The starting design was a 63-residue helical minibinder set against a Bacillus protein annotated as group-specific protein, of which the sequence below may be one domain.

Target: MTTPQELRALADDKKKMEGDIFASSMIKEIEIEMIEKANAGNYELKIQANSGLNRDNWLTEPHLYNALISKLKNSGFEISHSDDMRDGTYMIIKW

Starting design: MKITKSEKEFVEKLVKREGVDNAIELVEEVAEENGIEDFDDPSDYREYFYYKVLKELKKLKKQ

Computed backbone of the complex, before any changes:
């Protein structure tokens, strides 16, 4: 009989595959915005819930924002993320 | 194996962001990075996922 752990692993694999594709796509748009901020003399990009960058609502979807955070951290960026009513919904990318 | 409604919605969002040609190229790159190079016998879960997504993308390209 299939175990709960086996079912969770199947669901996690599916979400990971979707997240990997998403992050590889989304990072391109984020990079453009980061370059614009750097050109203006800034050292960070803040992505808020109502941003066009969040139009697919990934700031509140763990398998999507975790895949993106992993790619950004692997490239050397410092990441802060909030999905909390008290602190708000946002991501801050620092360089 | 039949593509689900959820998978079609995922593909539609990807196409809206990338366009169909870029989406195909990107999905092929991600599949290759995960060790999946041939889809003519999708015998495991991961192979079926990428196969279904690429098939749907190629279908949309022909429209």
């Amino acid at each position: 009989m299939t175990t709960p752990q086996e079912l969770r692993a199947l669901a996690d694999d599916k979400k990971k595959m979707e997240g990997d594709i998403f992050a590889s796509s989304m990072i391109k748009e984020i990079e453009i915005e980061m370059i614009e901020k750097a050109n203006a003399g800034n050292y960070e990009l803040k992505i808020q819930a109502n941003s066009g960058l969040n139009r697919d609502n990934w700031l509140t979807e763990p398998h999507l924002y975790n895949a993106l955070i992993s790619k950004l951290k692997n490239s050397g960026f410092e990441i802060s993320h909030s999905d909390d009513m008290r602190d708000g919904t946002y991501m801050i990318i620092k360089w | 194996m039949k593509i689900t409604k959820s998978e079609k919605e995922f593909v539609e969002k990807l196409v809206k962001r990338e366009g169909v040609d870029n989406a195909i190229e990107l999905v092929e790159e991600v599949a290759e990075e995960n060790g999946i190079e041939d889809f003519d016998d999708p015998s495991d879960y991961r192979e079926y996922f990428y196969y279904k997504v690429l098939k749907e993308l190629k279908k949309l390209k022909k429209q």

All structures and outcomes here came from computation, and none from experiment.

Three binder helices lay against a helical stretch of the target. The binder's Phe10, Leu14, Leu26, Val27, Val30 and Phe49 surrounded target Ile21, while Tyr45, Arg46, Phe49 and Tyr50 of the third helix covered target Met17. Around this nonpolar centre, the binder's Glu7, Arg17 and Glu18 formed salt bridges with target Lys14, Asp56 and Lys28, respectively. Each trial mutated the best binder so far, called the template, and its mutations were kept only if they improved on it.

Trial 1 changed leucine 14 to valine and phenylalanine 49 to tyrosine. Both old residues touched target Ile21, and Phe49 also met Met17 and Glu18. The variant was predicted to grip the target about as well as the template. The shorter valine hardly reached Ile21 and the tyrosine lost target Glu18, but new contacts, including binder Phe10 against target Phe22, may have compensated.

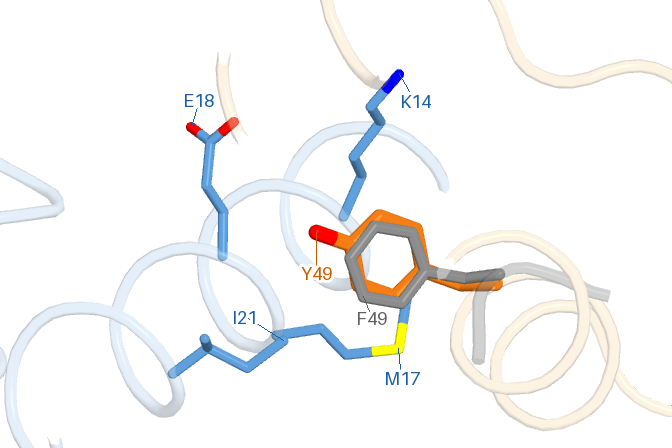
Phenylalanine 49 to tyrosine beside target Met17, Glu18 and Ile21, with the old side chain gray, the new one orange and target residues blue. Each close-up shows one of several predicted models, with close polar atoms joined by dashes; only those that persist from model to model count as bonds in the text.

Trial 2 changed glutamate 7 to glutamine, at the first helix's salt bridge with target Lys14. This variant was modelled as the weaker binder. Glutamine only grazed target Lys14 and Glu18. Since it is nearly the same size as glutamate, the missing negative charge was the likely cause.

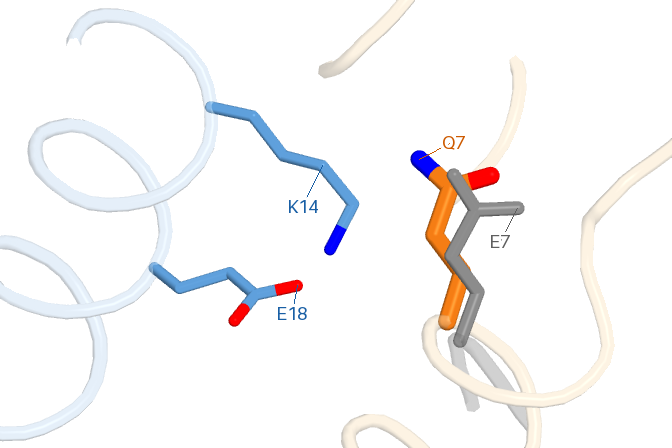
Glutamate 7 to glutamine, with target Lys14 and Glu18.

Trial 3 combined lysine 13 to arginine, aspartate 21 to glutamate and tyrosine 45 to serine. Only Tyr45 had steady contacts, lying along target Leu10, Asp13, Lys14 and Met17 and hydrogen bonding to the Leu10 backbone. The variant performed better in prediction and became the template. Arg13 reached the backbone of target Asp56 and paired with target Glu61, while binder Glu21 stayed clear and Ser45 just brushed Leu10. Either the new polar contacts or the removal of a bulky ring could have helped.

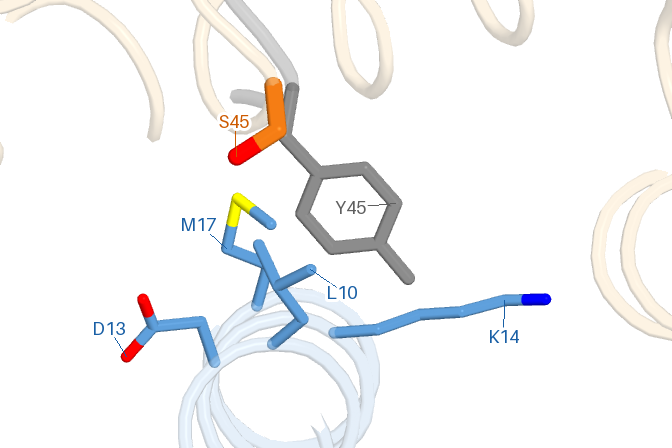
Tyrosine 45 to serine, with target Leu10, Asp13, Lys14 and Met17.

Trial 4 returned arginine 13 to lysine and changed phenylalanine 49 to alanine. Arg13 had held target Asp56 and Glu61, and Phe49 had covered target Lys14, Met17, Glu18 and Ile21. The variant was expected to associate more readily, and both mutations were carried forward. Lys13 rested on Asp56, Ala49 kept only Met17, and binder Ser45 gained a hydrogen bond to target Asp13, although binder Glu7 lost its salt bridge. Less bulk may have let the third helix settle better, but neither mutation was tested alone.

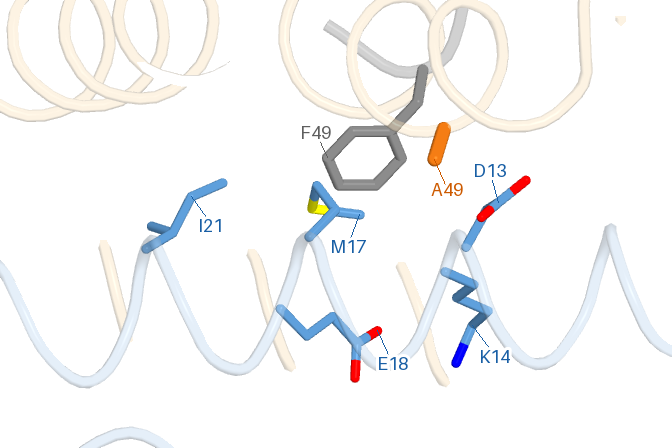
Phenylalanine 49 to alanine, with target Lys14, Met17, Glu18 and Ile21.

Trial 5 changed glutamate 7 to asparagine and leucine 26 to phenylalanine. Glu7 still lay against target Lys14, and Leu26, on the second helix, against target Ser24 and Ser25. The computed effect on binding was strongly negative. Asn7 scarcely reached Lys14, while Phe26 added contacts with target Ile21 and Lys28. Losing the acid probably hurt, as in trial 2, and the larger ring may have crowded its neighbours.

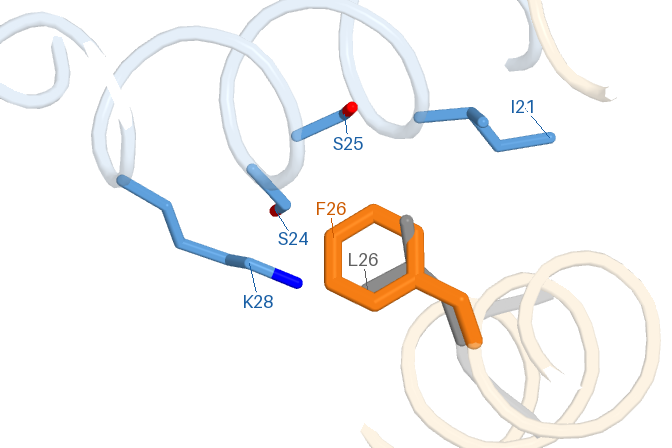
Leucine 26 to phenylalanine, with target Ile21, Ser24, Ser25 and Lys28.

Trial 6 changed leucine 26 to glutamine and serine 45 to tyrosine. Leu26 touched target Ser24 and Ser25, while Ser45 touched target Leu10 and hydrogen bonded to Asp13. Here the mutations lowered predicted binding. Gln26 traded Ser25 for a hydrogen bond to target Lys28, and Tyr45 lay on target Glu6 and Leu10 without the Asp13 bond. This suggested that a small hydroxyl suited position 45, though the glutamine may have shared the blame.

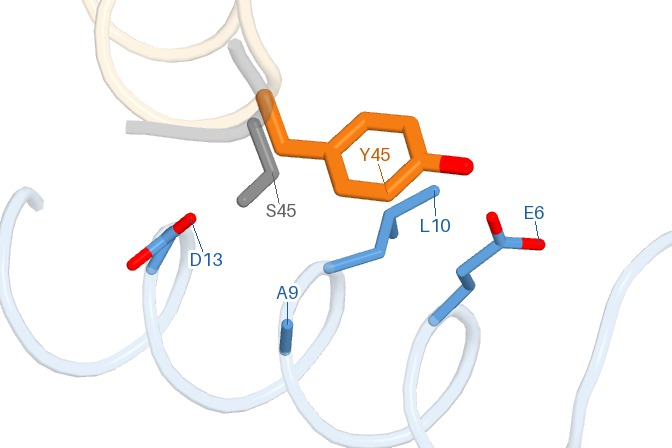
Serine 45 to tyrosine, with target Glu6, Ala9, Leu10 and Asp13.

Trial 7 changed leucine 26 to threonine, beside target Ser24 and Ser25, and arginine 46 to glutamate, where the binder touched target Asp13 and made a backbone hydrogen bond to it. The modelled grip was about the same, so the template stood. Thr26 kept Ser25 and hydrogen bonded to target Lys28, and Glu46 stayed against Asp13 without the backbone bond. Both positions seemed tolerant, unless opposing effects cancelled.

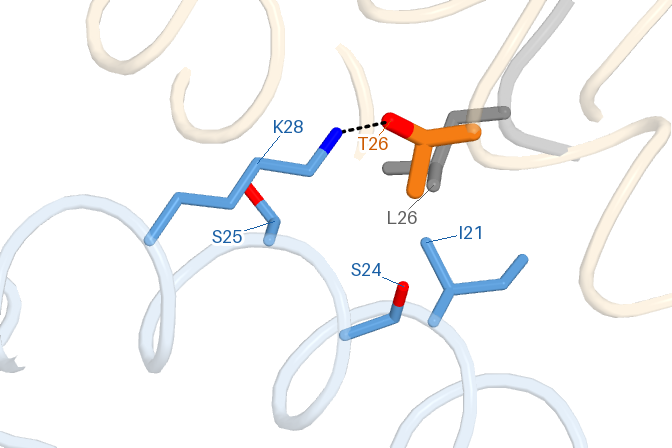
Leucine 26 to threonine, with target Ser24, Ser25 and Lys28.

Trial 8 combined phenylalanine 10 to tyrosine, arginine 17 to threonine and tyrosine 50 to arginine. On the target, Phe10 had covered Glu18 and Ile21, Arg17 had paired with Glu29 and Asp56, and Tyr50 had covered Met17 and Ile21. The variant was predicted to be a far weaker binder. It could not be placed reliably on the target, so no contacts explained the loss. Disturbing the nonpolar centre and a charged anchor together was plausibly too much.

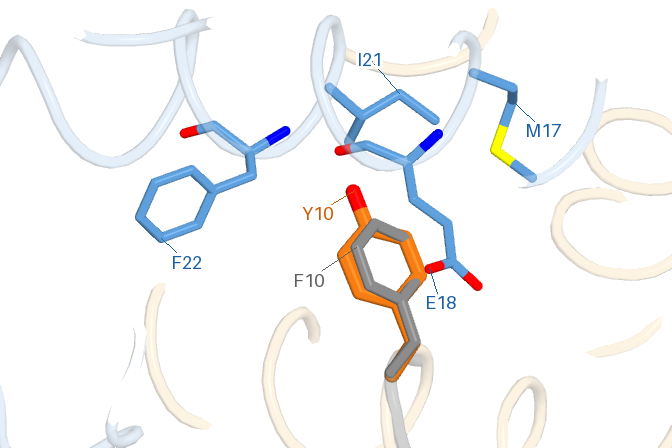
Phenylalanine 10 to tyrosine, with the variant laid onto the template's pose near target Met17, Glu18, Ile21 and Phe22.

Trial 9 paired phenylalanine 10 to asparagine with arginine 17 to threonine. Phe10 lay on target Glu18 and Ile21, and Arg17 spanned target Ser25, Met26, Glu29 and Asp56. The variant performed worse than the template in the calculation. Asn10 hardly met Glu18, and Thr17 only skimmed the target, with no salt bridges. Both replacements were probably too short to do the work of the originals.

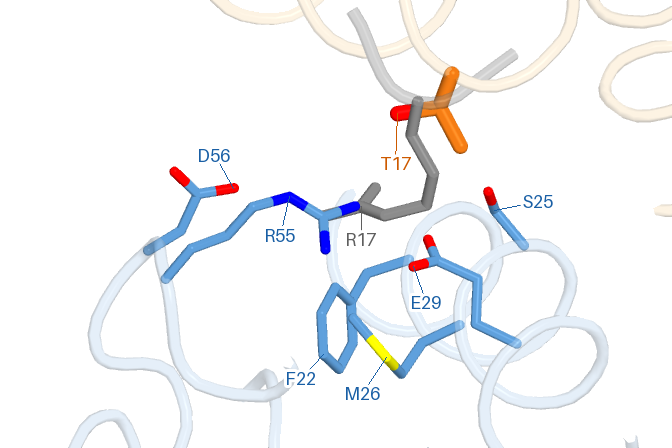
Arginine 17 to threonine, with target Ser25, Glu29, Arg55 and Asp56.

Trial 10 changed glutamate 7 to aspartate. Since trial 4, the glutamate had touched target Lys14 without a salt bridge. The variant was predicted to associate more readily and became the template. Asp7 restored the bridge despite lying near the like charge of target Glu18, and binder Tyr48 gained contact with target Leu10. The shorter side chain apparently placed its carboxylate better for the lysine.

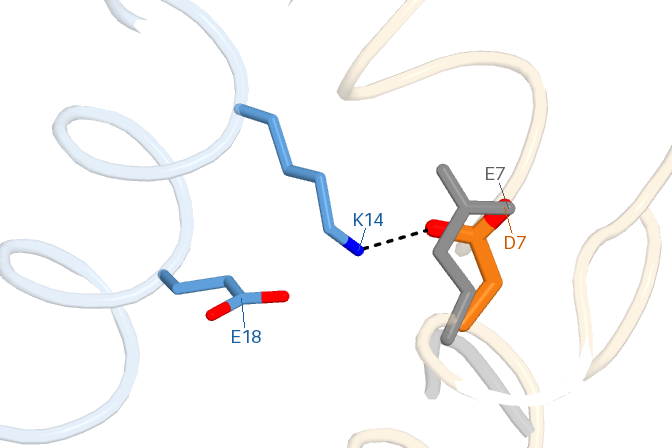
Glutamate 7 to aspartate, with target Lys14 and Glu18.

Trial 11 changed arginine 17 to tyrosine and serine 45 to aspartate. Arg17 had bonded to target Ser25 and Asp56, while Ser45 had nestled against target Ala9, Leu10 and Asp13. The effect on modelled binding was strongly negative. Tyr17 touched target Arg55 and hydrogen bonded to Asp56 but could not replace the salt bridge, and Asp45 kept only Leu10. An acid beside target Asp13, where serine had made a hydrogen bond, may have deepened the loss.

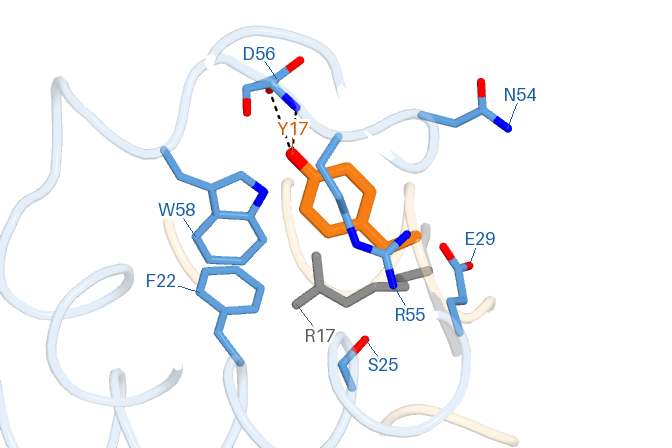
Arginine 17 to tyrosine, with target Ser25, Arg55 and Asp56.

Trial 12 changed phenylalanine 10 to leucine and valine 53 to phenylalanine. Phe10 covered target Glu18 and Ile21, and Val53, on the third helix, touched target Met17. Here the mutations sharply lowered predicted binding. The new leucine lost Ile21, while Phe53 reached both Met17 and Ile21. A ring arriving from the third helix seemed no substitute for the one on the first, and may itself have crowded the interface.

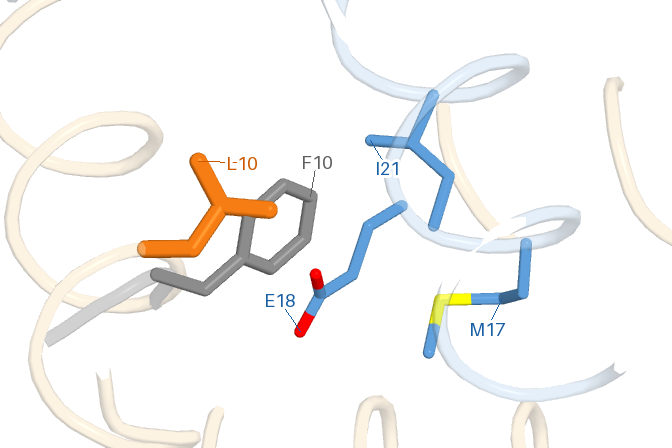
Phenylalanine 10 to leucine, with target Met17, Glu18 and Ile21.

Trial 13 changed valine 27 to leucine, where the second helix met target Ile21. This binder was expected to grip about as well as the template and was not kept. Leucine preserved the contact, while binder Tyr48 and Tyr50 lost target Leu10 and Ile21, respectively. The extra carbon appeared to bring no net benefit.

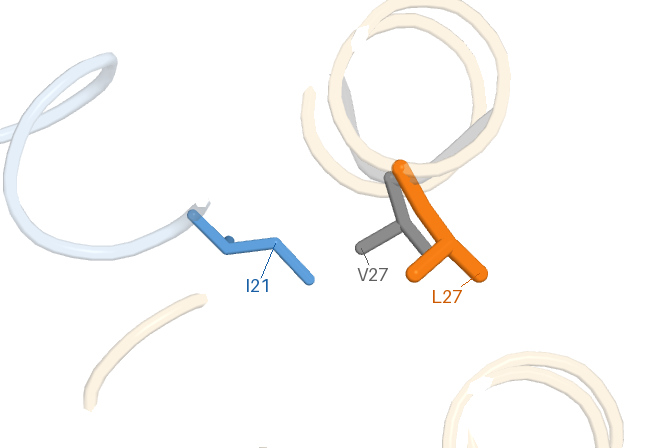
Valine 27 to leucine, with target Ile21.

Trial 14 changed asparagine 34 to isoleucine and tyrosine 50 to asparagine. Asn34 had only skimmed target Lys16 and Asp20, whereas Tyr50 had covered target Met17 and Ile21. The variant was computed to be the weaker binder. Ile34 grazed Met17, and Asn50 kept Met17 but lost Ile21. Thinner cover over the nonpolar centre was a likely cause, though the two mutations were not separated.

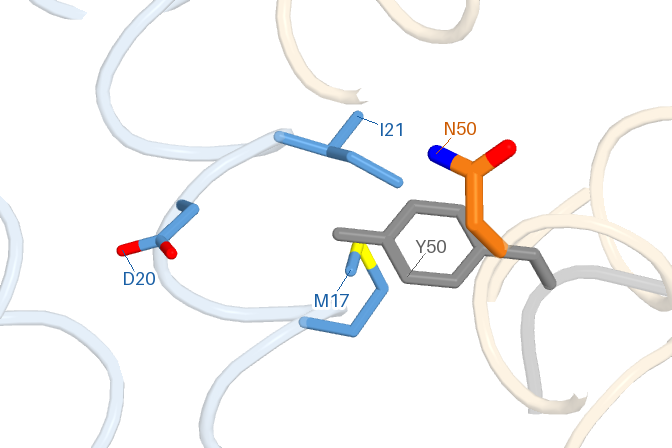
Tyrosine 50 to asparagine, with target Met17, Asp20 and Ile21.

Trial 15 changed arginine 46 to valine and alanine 49 to aspartate, at contacts with target Asp13 and Met17, respectively. In prediction, the variant performed worse than the template. Both new residues still touched those partners, but the hydrogen bonds from binder positions 45 and 46 to Asp13 disappeared, as did one from binder Ser6 to target Lys14. A carboxylate against methionine, or valine's poor fit in helices, could have unsettled this region.

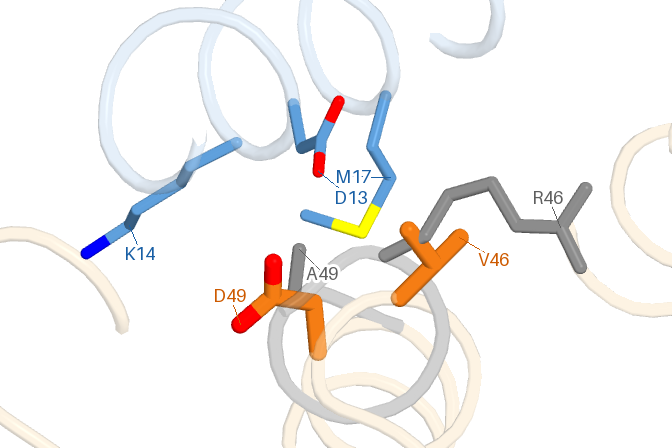
Alanine 49 to aspartate and arginine 46 to valine, with target Asp13, Lys14 and Met17.

Trial 16 changed arginine 17 to lysine and leucine 26 to threonine. Both old residues touched target Ser25, and Arg17 also hydrogen bonded to it and paired with target Asp56. The variant was predicted to associate less readily. Lys17 kept the salt bridge but lost the Ser25 bond and sat near the like charge of target Arg55, while Thr26 bonded to target Lys28. Because that threonine had been tolerated in trial 7, albeit in another background, the lysine was the likelier cause.

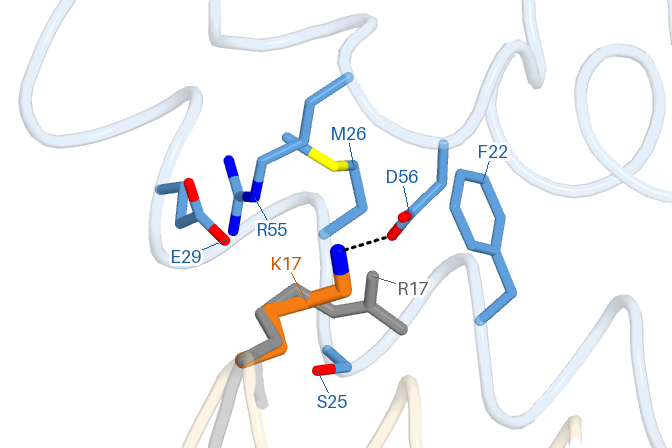
Arginine 17 to lysine, with target Ser25, Glu29, Arg55 and Asp56.

The best design overall came from trial 10. It carried glutamate 7 to aspartate, aspartate 21 to glutamate, tyrosine 45 to serine and phenylalanine 49 to alanine. Its interface was modelled with confidence, and its predicted binding was far better than that of the start.

Final design: MKITKSDKEFVEKLVKREGVENAIELVEEVAEENGIEDFDDPSDSREYAYYKVLKELKKLKKQ

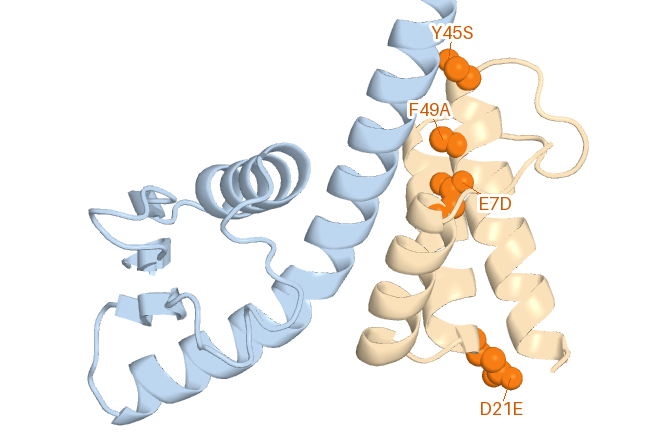
The final complex, with the target pale blue, the binder pale orange and side chains that differ from the start as orange spheres.

The predictions favored a binder that covered target Met17 and Ile21 with nonpolar side chains and anchored that patch with charges on both sides. On the binder, this meant rings at Phe10 and Tyr50, aliphatic residues at 14, 27 and 30, an acid at 7 facing target Lys14, preferably aspartate, and arginine at 17 reaching target Ser25 and Asp56. Binder Glu18 paired with target Lys28 but was never varied. Along the third helix, the predictions favored small residues, with serine at 45 beside target Asp13 and alanine at 49 against Met17. They argued against neutral amides at 7, replacing Phe10, Arg17 or Tyr50, acids at 45 or 49, and phenylalanine at 26 or 53. Of these preferences, only that at position 7 rested on single mutations, and the rest were inferred from combinations.